The target was an mRNA-degrading endonuclease from a Poribacteria bacterium, possibly a single domain of the protein.

Target sequence: MVSSTLYSGDYIPVRGDVVEINLDPQQGSEIRKRRPAVVVSSWNFNLRQNIAVVCPITRTVRGIAFEVPIPDGLPVDGVIRVDQVKSLDWGARGVKYLCYLPDEIIDIVSDKIEAIIWGE

Starting nanobody, numbered sequentially along the chain: QVQLVESGGGLVQAGGSLRLSCTASGRSISRYAMAWFRQAPGKERDRVSAINRDGSVTWYHDSVKGRFTISRDNAKNTVYLQMNSLKPEDTAVYYCAAQDVDRRSENSRFHYWGQGTQVTVSS

Co-folded model of the target and the binder:
């Protein structure tokens, strides 16, 4: 009987999910540099491109406008660093699903990405 | 929750074809992205193909592009894998899997798996 435990290669990132992923520029040379991040790109994009657009989550709070706090009651804590948005090969880096964020939080993150791009 | 049962596996000669079916019960697959995986003895499980909820987006591993076709019939709660021009390298246990991609209706997200169906391709 197949376990209900999610294996890393089986999960395809979904917009709004919080994942554990290696954010190090060099994948595979350092074994344990995995950090939580928010997926902001769609499942269709992530599948077709083998790429995901993510924002890292950190416990280090700088108090800048591009930080979005993680809501209480989730298995991760800290702030989403929208100013550190990046594009990653999620297949090569090993991705593990942790939880998902409320829609209103993802909307705030999306608005801040838009502001970074368009200068709001 | 949802139970997935694969069928259609078997023994086939190289160059032959098989059609795998994966039928769901318990819940409609219309909310799930679906995928086929395969695992040969001593090898890691590989993603073979995937399809989004309405079938408008598909994906194929490079090793099967042009030979395999994924499709779904949500009214029959079934996903298919048409496998043509089969090679001995395609020999594996094939698994159907569902990934919940609907954020608004569940308080947790997890994958569902079938028990697998054996495909053996002889030379």
């Amino acid at each position: 009987m197949v376990s209900s435990t999610l294996y890393s290669g089986d999960y395809i990132p979904v917009r709004g999910d919080v994942v554990e992923i290696n954010l190090d520029p060099q994948q595979g040379s350092e074994i344990r540099k995995r950090r939580p991040a928010v997926v902001v790109s769609s499942w269709n994009f992530n599948l077709r491109q083998n790429i995901a657009v993510v924002c890292p989550i950190t416990r280090t709070v700088r108090g800048i406008a591009f930080e979005v706090p993680i809501p209480d009651g989730l298995p991760v804590d800290g702030v989403i660093r929208v100013d550190q948005v990046k594009s990653l090969d999620w297949g090569a880096r090993g991705v593990k699903y942790l939880c998902y964020l409320p829609d209103e939080i993802i909307d705030i993150v999306s608005d801040k990405i838009e502001a970074i791009i368009w200068g709001e | 929750q949802v139970q997935l049962v694969e069928s259609g596996g078997g023994l086939v000669q190289a160059g032959g074809s098989l059609r795998l079916s994966c039928t769901a019960s318990g819940r409609s697959i219309s909310r799930y992205a679906m995928a086929w995986f395969r695992q040969a003895p001593g090898k890691e499980r590989d993603r073979v193909s995937a399809i989004n909820r309405d079938g408008s987006v598909t994906w194929y591993h490079d090793s099967v592009k042009g030979r395999f076709t994924i499709s779904r019939d949500n009214a029959k709660n079934t996903v298919y894998l048409q496998m043509n021009s089969l090679k001995p390298e395609d020999t594996a246990v094939y698994y159907c899997a569902a990934q919940d991609v609907d954020r608004r209706s569940e308080n947790s997200r997890f994958h569902y798996w079938g028990q697998g169906t054996q495909v053996t391709v002889s030379s």

All structures and outcomes described here were computed, and none rests on a binding measurement.

## Candidate 1: V57A/V101P

The paired replacement V57A/V101P came out far behind the starting design in the prediction. Binder V57, in CDR2, had rested against target N44 and R48, and binder V101, in CDR3, against target W43. The candidate could not be placed reliably on the target. Alanine offers less nonpolar surface and proline restricts the backbone, so either could have contributed. The starting design remained the incumbent.

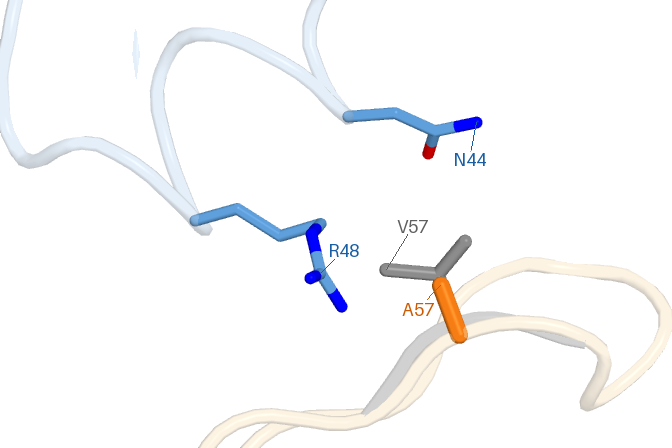
V57A near target N44 and R48, with the variant laid onto the earlier pose; the old side chain is gray, the new one orange and target residues blue. Throughout, dashed lines are the polar contacts of just the one model drawn; only those that persist from model to model count as bonds in the text.

## Candidate 2: R109Y

With R109Y in CDR3, predicted binding was stronger. The arginine had formed a salt bridge with target D17 and lain against target Y97, whereas the tyrosine settled against target L6 and Y11. Elsewhere, binder F37 reached target G9, binder Q99 hydrogen-bonded to target W43, and the backbones of binder F110 and target D10 formed a hydrogen bond. Binder R103 lost its salt bridge with target D103. An aromatic ring beside nonpolar and aromatic neighbours, together with these adjustments, apparently outweighed the lost charge pairs. This candidate became the incumbent.

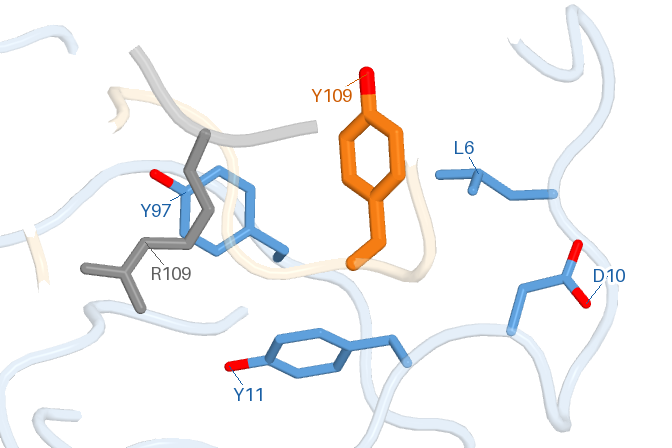
R109Y with target L6, D10, Y11 and Y97, the old binder laid onto the new pose.

## Candidate 3: A33I/S105F

A33I/S105F was predicted to be strongly deleterious. Binder A33, in CDR1, had sat against target W43, while S105, in CDR3, had only grazed target Y100. No dependable model of the complex emerged. Both replacements added bulk, and isoleucine may have crowded the tryptophan, but their effects could not be separated. Neither was retained.

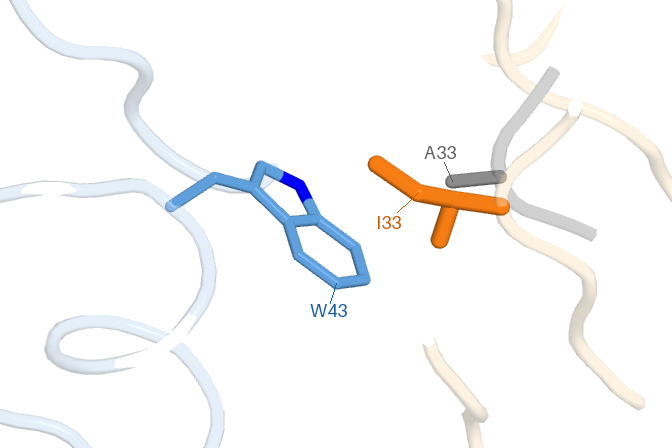
A33I beside target W43.

## Candidate 4: S108V

Computed binding went down with S108V in CDR3. The serine had hydrogen-bonded to target D17 and touched target Y97; valine lost that bond and contacted target Y11 and Y97. Binder N52 moved its contact from target W43 to N44, binder Q99 gained contact with W43, and binder F110 lost its packing against target D10. These wider changes suggested that a larger, branched side chain disturbed the seating of the loop. The incumbent was unchanged.

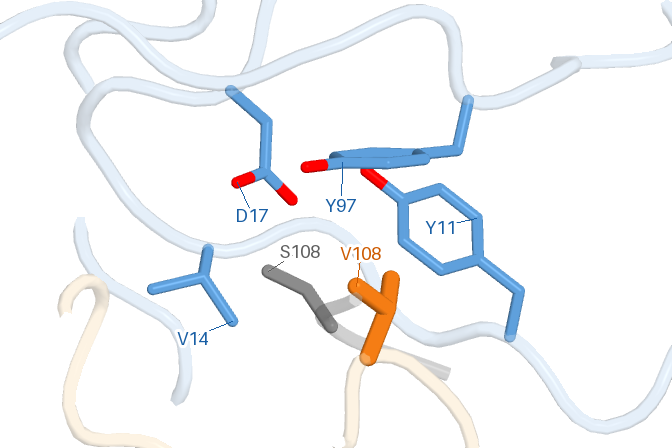
S108V among target Y11, V14, D17 and Y97.

## Candidate 5: Y112W

Y112W, at the end of CDR3, was predicted to be neutral. Neither aromatic side chain kept a consistent contact with the target, so the larger ring presumably had nothing to engage. It was not carried forward.

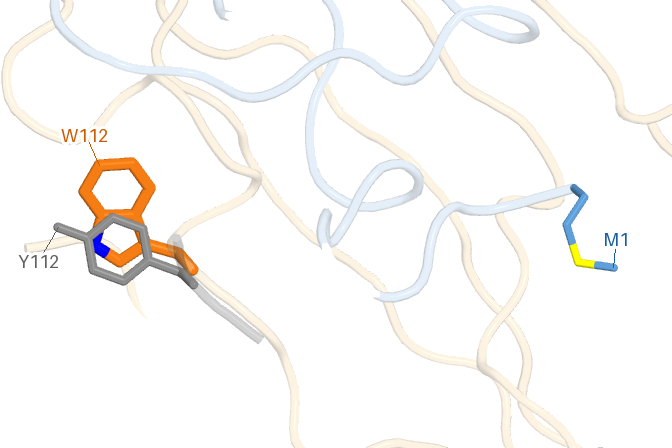
Y112W with target M1.

## Candidate 6: W59M

The candidate carrying W59M in CDR2 was predicted to bind worse. Tryptophan and methionine both lay against target L47, so a change of partner did not explain the result. A broad, rigid ring may cover the leucine better than a narrow, flexible chain. The incumbent kept W59.

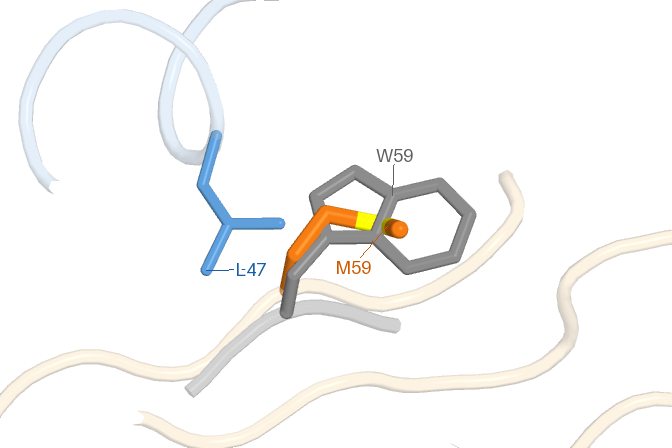
W59M beside target L47.

## Candidate 7: V57A

On its own, V57A came out behind in the prediction. Valine had bridged target N44 and R48, but alanine made only glancing contact with N44. The valine's methyl groups probably supplied useful packing against these polar residues, including the hydrocarbon stem of the arginine. The decline was smaller than in candidate 1, hinting that V101P had added to that loss, although the incumbents differed. V57 was retained.

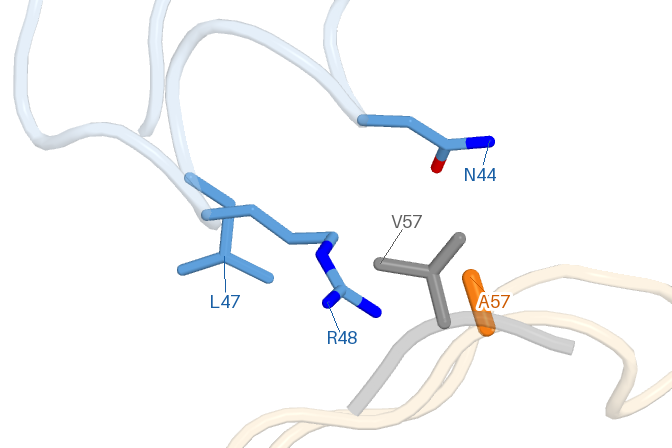
V57A near target N44, L47 and R48.

## Candidate 8: T58L

Predicted binding was essentially unchanged by T58L in CDR2. Threonine had just brushed target R48, and leucine had no lasting target contact. The backbone of binder S56 gained a hydrogen bond to R48, with no evident net benefit. Position 58 appeared peripheral, and the replacement was not kept.

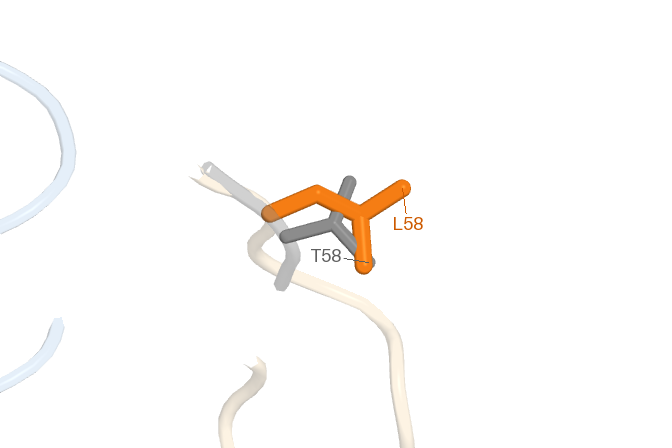
T58L, with no target residue close enough to be drawn.

## Candidate 9: N107S/H111I

The CDR3 pair N107S/H111I was predicted to be beneficial. Position 107 skimmed target Y97 both before and after. Binder H111 had touched target L6 and D10 in the starting design but had no persistent contact in the incumbent, and isoleucine made none either. The gains lay between the two sites: binder S108 met target Y11, and binder Y109 hydrogen-bonded to the backbone of target Y97. The effect was therefore plausibly indirect, through loop conformation, and could not be assigned to either replacement alone. Both entered the new incumbent.

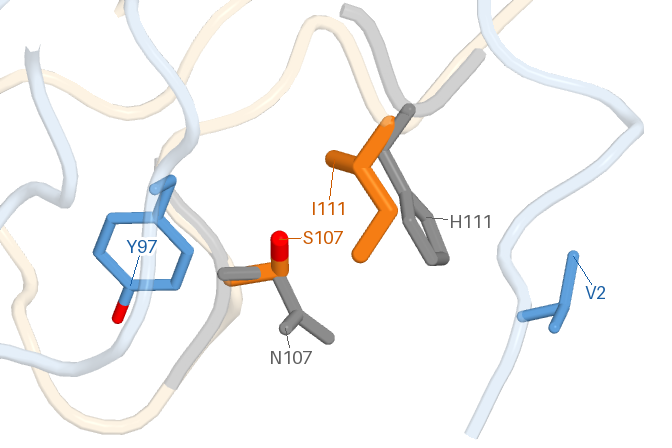
N107S/H111I with target V2 and Y97.

## Candidate 10: I51M/R104D

Predicted binding was weaker with I51M/R104D. Binder position 51, in CDR2, stayed in marginal contact with target W43, and position 104, in CDR3, had no regular partner with either charge. Binder I111 gained contact with target D10, but binder F37 left target G9, binder S108 left target Y11, and the hydrogen bond from binder Q99 to target W43 disappeared. Altered internal packing or the charge reversal may have been responsible; the direct contacts did not explain the result. The pair was discarded.

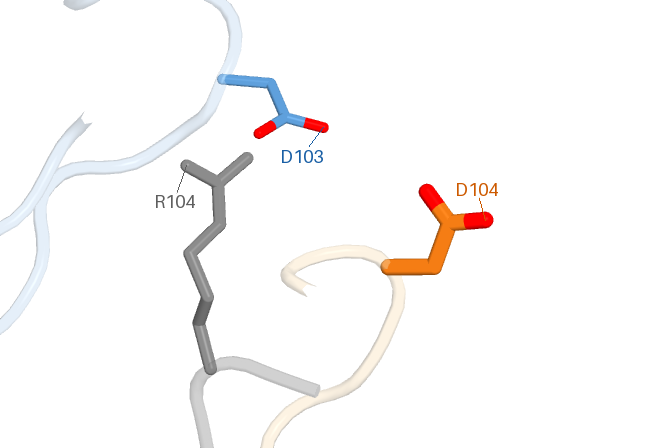
R104D with target D103, the old binder laid onto the new pose.

## Candidate 11: E106Y

E106Y in CDR3 was predicted to be deleterious. Glutamate and tyrosine alike made only faint contact with target Y97, so the ring found no substantial surface to cover. Binder Q39 gained a hydrogen bond to target Y7, while binder N52 lost one to target N44. These distant changes offered no clear explanation, and the incumbent stood.

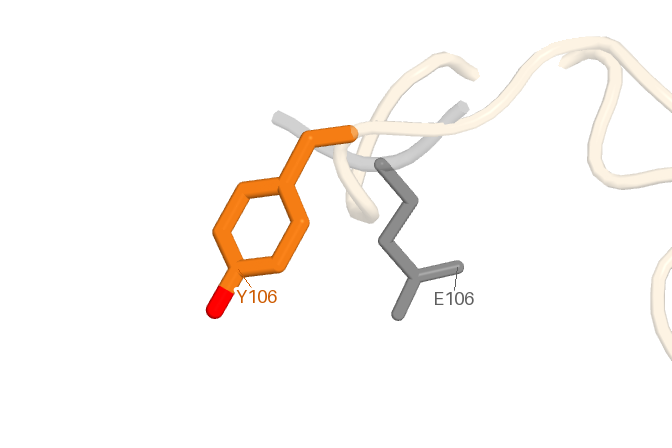
E106Y, with no target residue near enough to be drawn.

## Candidate 12: W59L/S108Y

Computed binding fell sharply with W59L/S108Y. Binder W59 had covered target L47, and binder S108 had nestled against target Y11 and Y97 while hydrogen-bonding to target D17. The candidate's binding position was too uncertain for new contacts to be assigned. Shrinking residue 59 and enlarging residue 108 had each been unfavorable in earlier predictions, so both may have contributed. Neither was adopted.

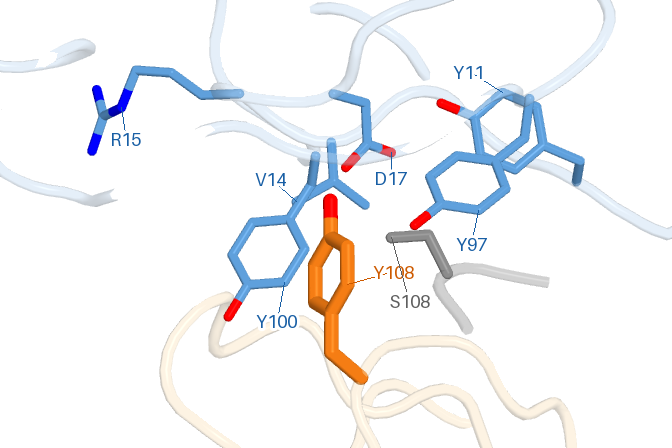
S108Y among target Y11, V14, R15, D17, Y97 and Y100, with the variant laid onto the earlier pose.

## Candidate 13: V57I/R103I

The V57I/R103I candidate was predicted to bind far worse. Binder V57 had contacted target N44 and R48, whereas binder R103, in CDR3, only lightly touched target Y100 in the incumbent. The prediction did not settle on a trustworthy arrangement. Extra bulk at 57 or a branched, uncharged residue at 103 could have been the cause, but neither was tested alone. The incumbent was retained.

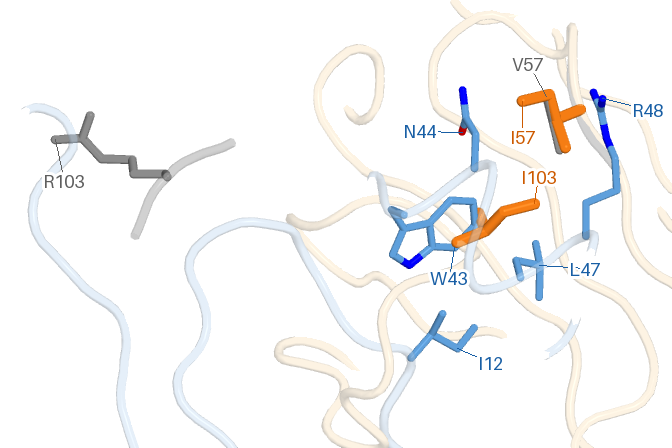
V57I/R103I with target I12, W43, N44, L47 and R48, the variant laid onto the earlier pose.

## Candidate 14: F110K

F110K in CDR3 came out far behind in the prediction. Phenylalanine had lain against target D10 and I12, with a backbone-to-backbone hydrogen bond to D10. Lysine held no stable contact, and the binder shifted on the target. Although binder I111 reached D10, binder F37 and R45 lost contact with target G9 and Y7, respectively, and binder N52 lost its hydrogen bond to target N44. The ring thus seemed to anchor the loop in a way that a flexible, charged chain could not, even near an aspartate. F110 was kept.

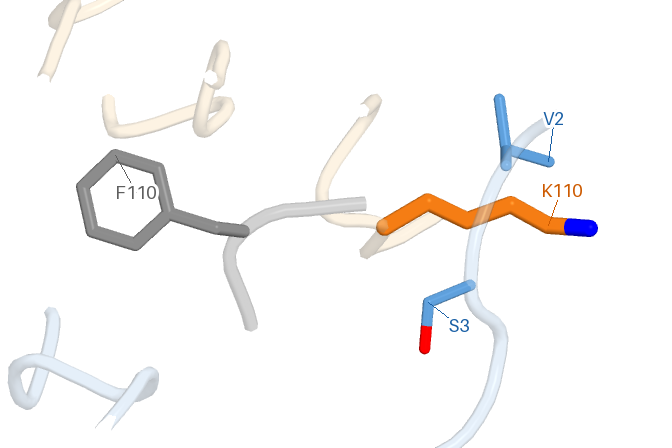
F110K with target V2 and S3, the old binder laid onto the new pose.

## Candidate 15: S108G

With S108G in CDR3, computed binding went up. Serine had contacted target Y11 and Y97 and hydrogen-bonded to target D17; glycine lost the bond and merely grazed the tyrosines. The contacts alone did not account for the gain. Since valine had also lost the bond but fared worse in the prediction, small size or backbone freedom probably mattered more here than the hydroxyl. This candidate became the incumbent.

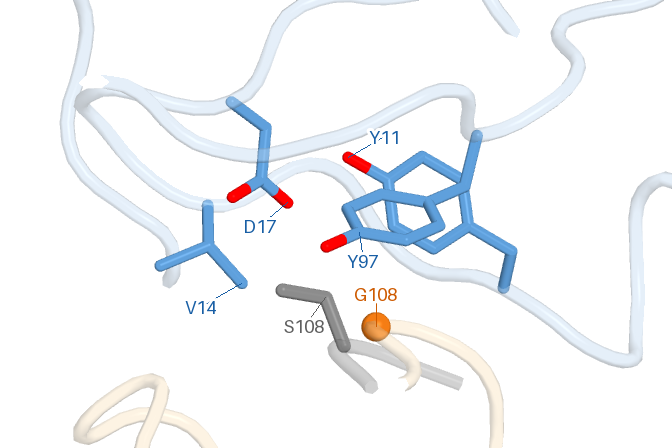
S108G among target Y11, V14, D17 and Y97.

## Final design

The best design overall carried N107S/S108G/R109Y/H111I, all in CDR3. It was predicted to bind far better than the starting nanobody, with a confidently modelled interface.

Final sequence: QVQLVESGGGLVQAGGSLRLSCTASGRSISRYAMAWFRQAPGKERDRVSAINRDGSVTWYHDSVKGRFTISRDNAKNTVYLQMNSLKPEDTAVYYCAAQDVDRRSESGYFIYWGQGTQVTVSS

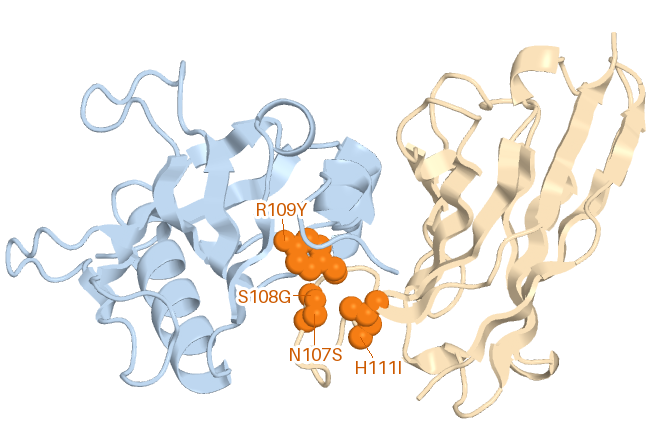
The final complex, with the target pale blue, the binder pale orange and side chains that differ from the start shown as orange spheres.

## What the predictions favored

The predictions favored aromatic residues at binder positions 109 and 110. In the final model, Y109 lay against target L6, D10, Y11 and Y97 and hydrogen-bonded to the Y97 backbone, while F110 engaged target D10 and I12. Glycine was preferred just before them at 108, and S107 and I111 were supported only as a pair. Binder framework residues F37, R45, R47 and W113, never varied, also gathered around target G9, D10 and I12, with R45 forming a salt bridge to D10.

A second patch centred on target W43, met by binder A33, N52, Q99 and V101. Beside it, the predictions favored valine at binder 57 against target N44 and R48, and tryptophan at binder 59 against target L47. Binder R103 ended in a salt bridge with target D103, though its own contribution was never isolated.

The predictions argued against lysine at 110, a side chain larger than serine at 108, and smaller residues at 57 or 59. Replacements at 33, 101 and 103 warranted caution, having appeared only in strongly unfavorable pairs. Adding bulk at the peripheral positions 58, 106 and 112 brought no predicted gain.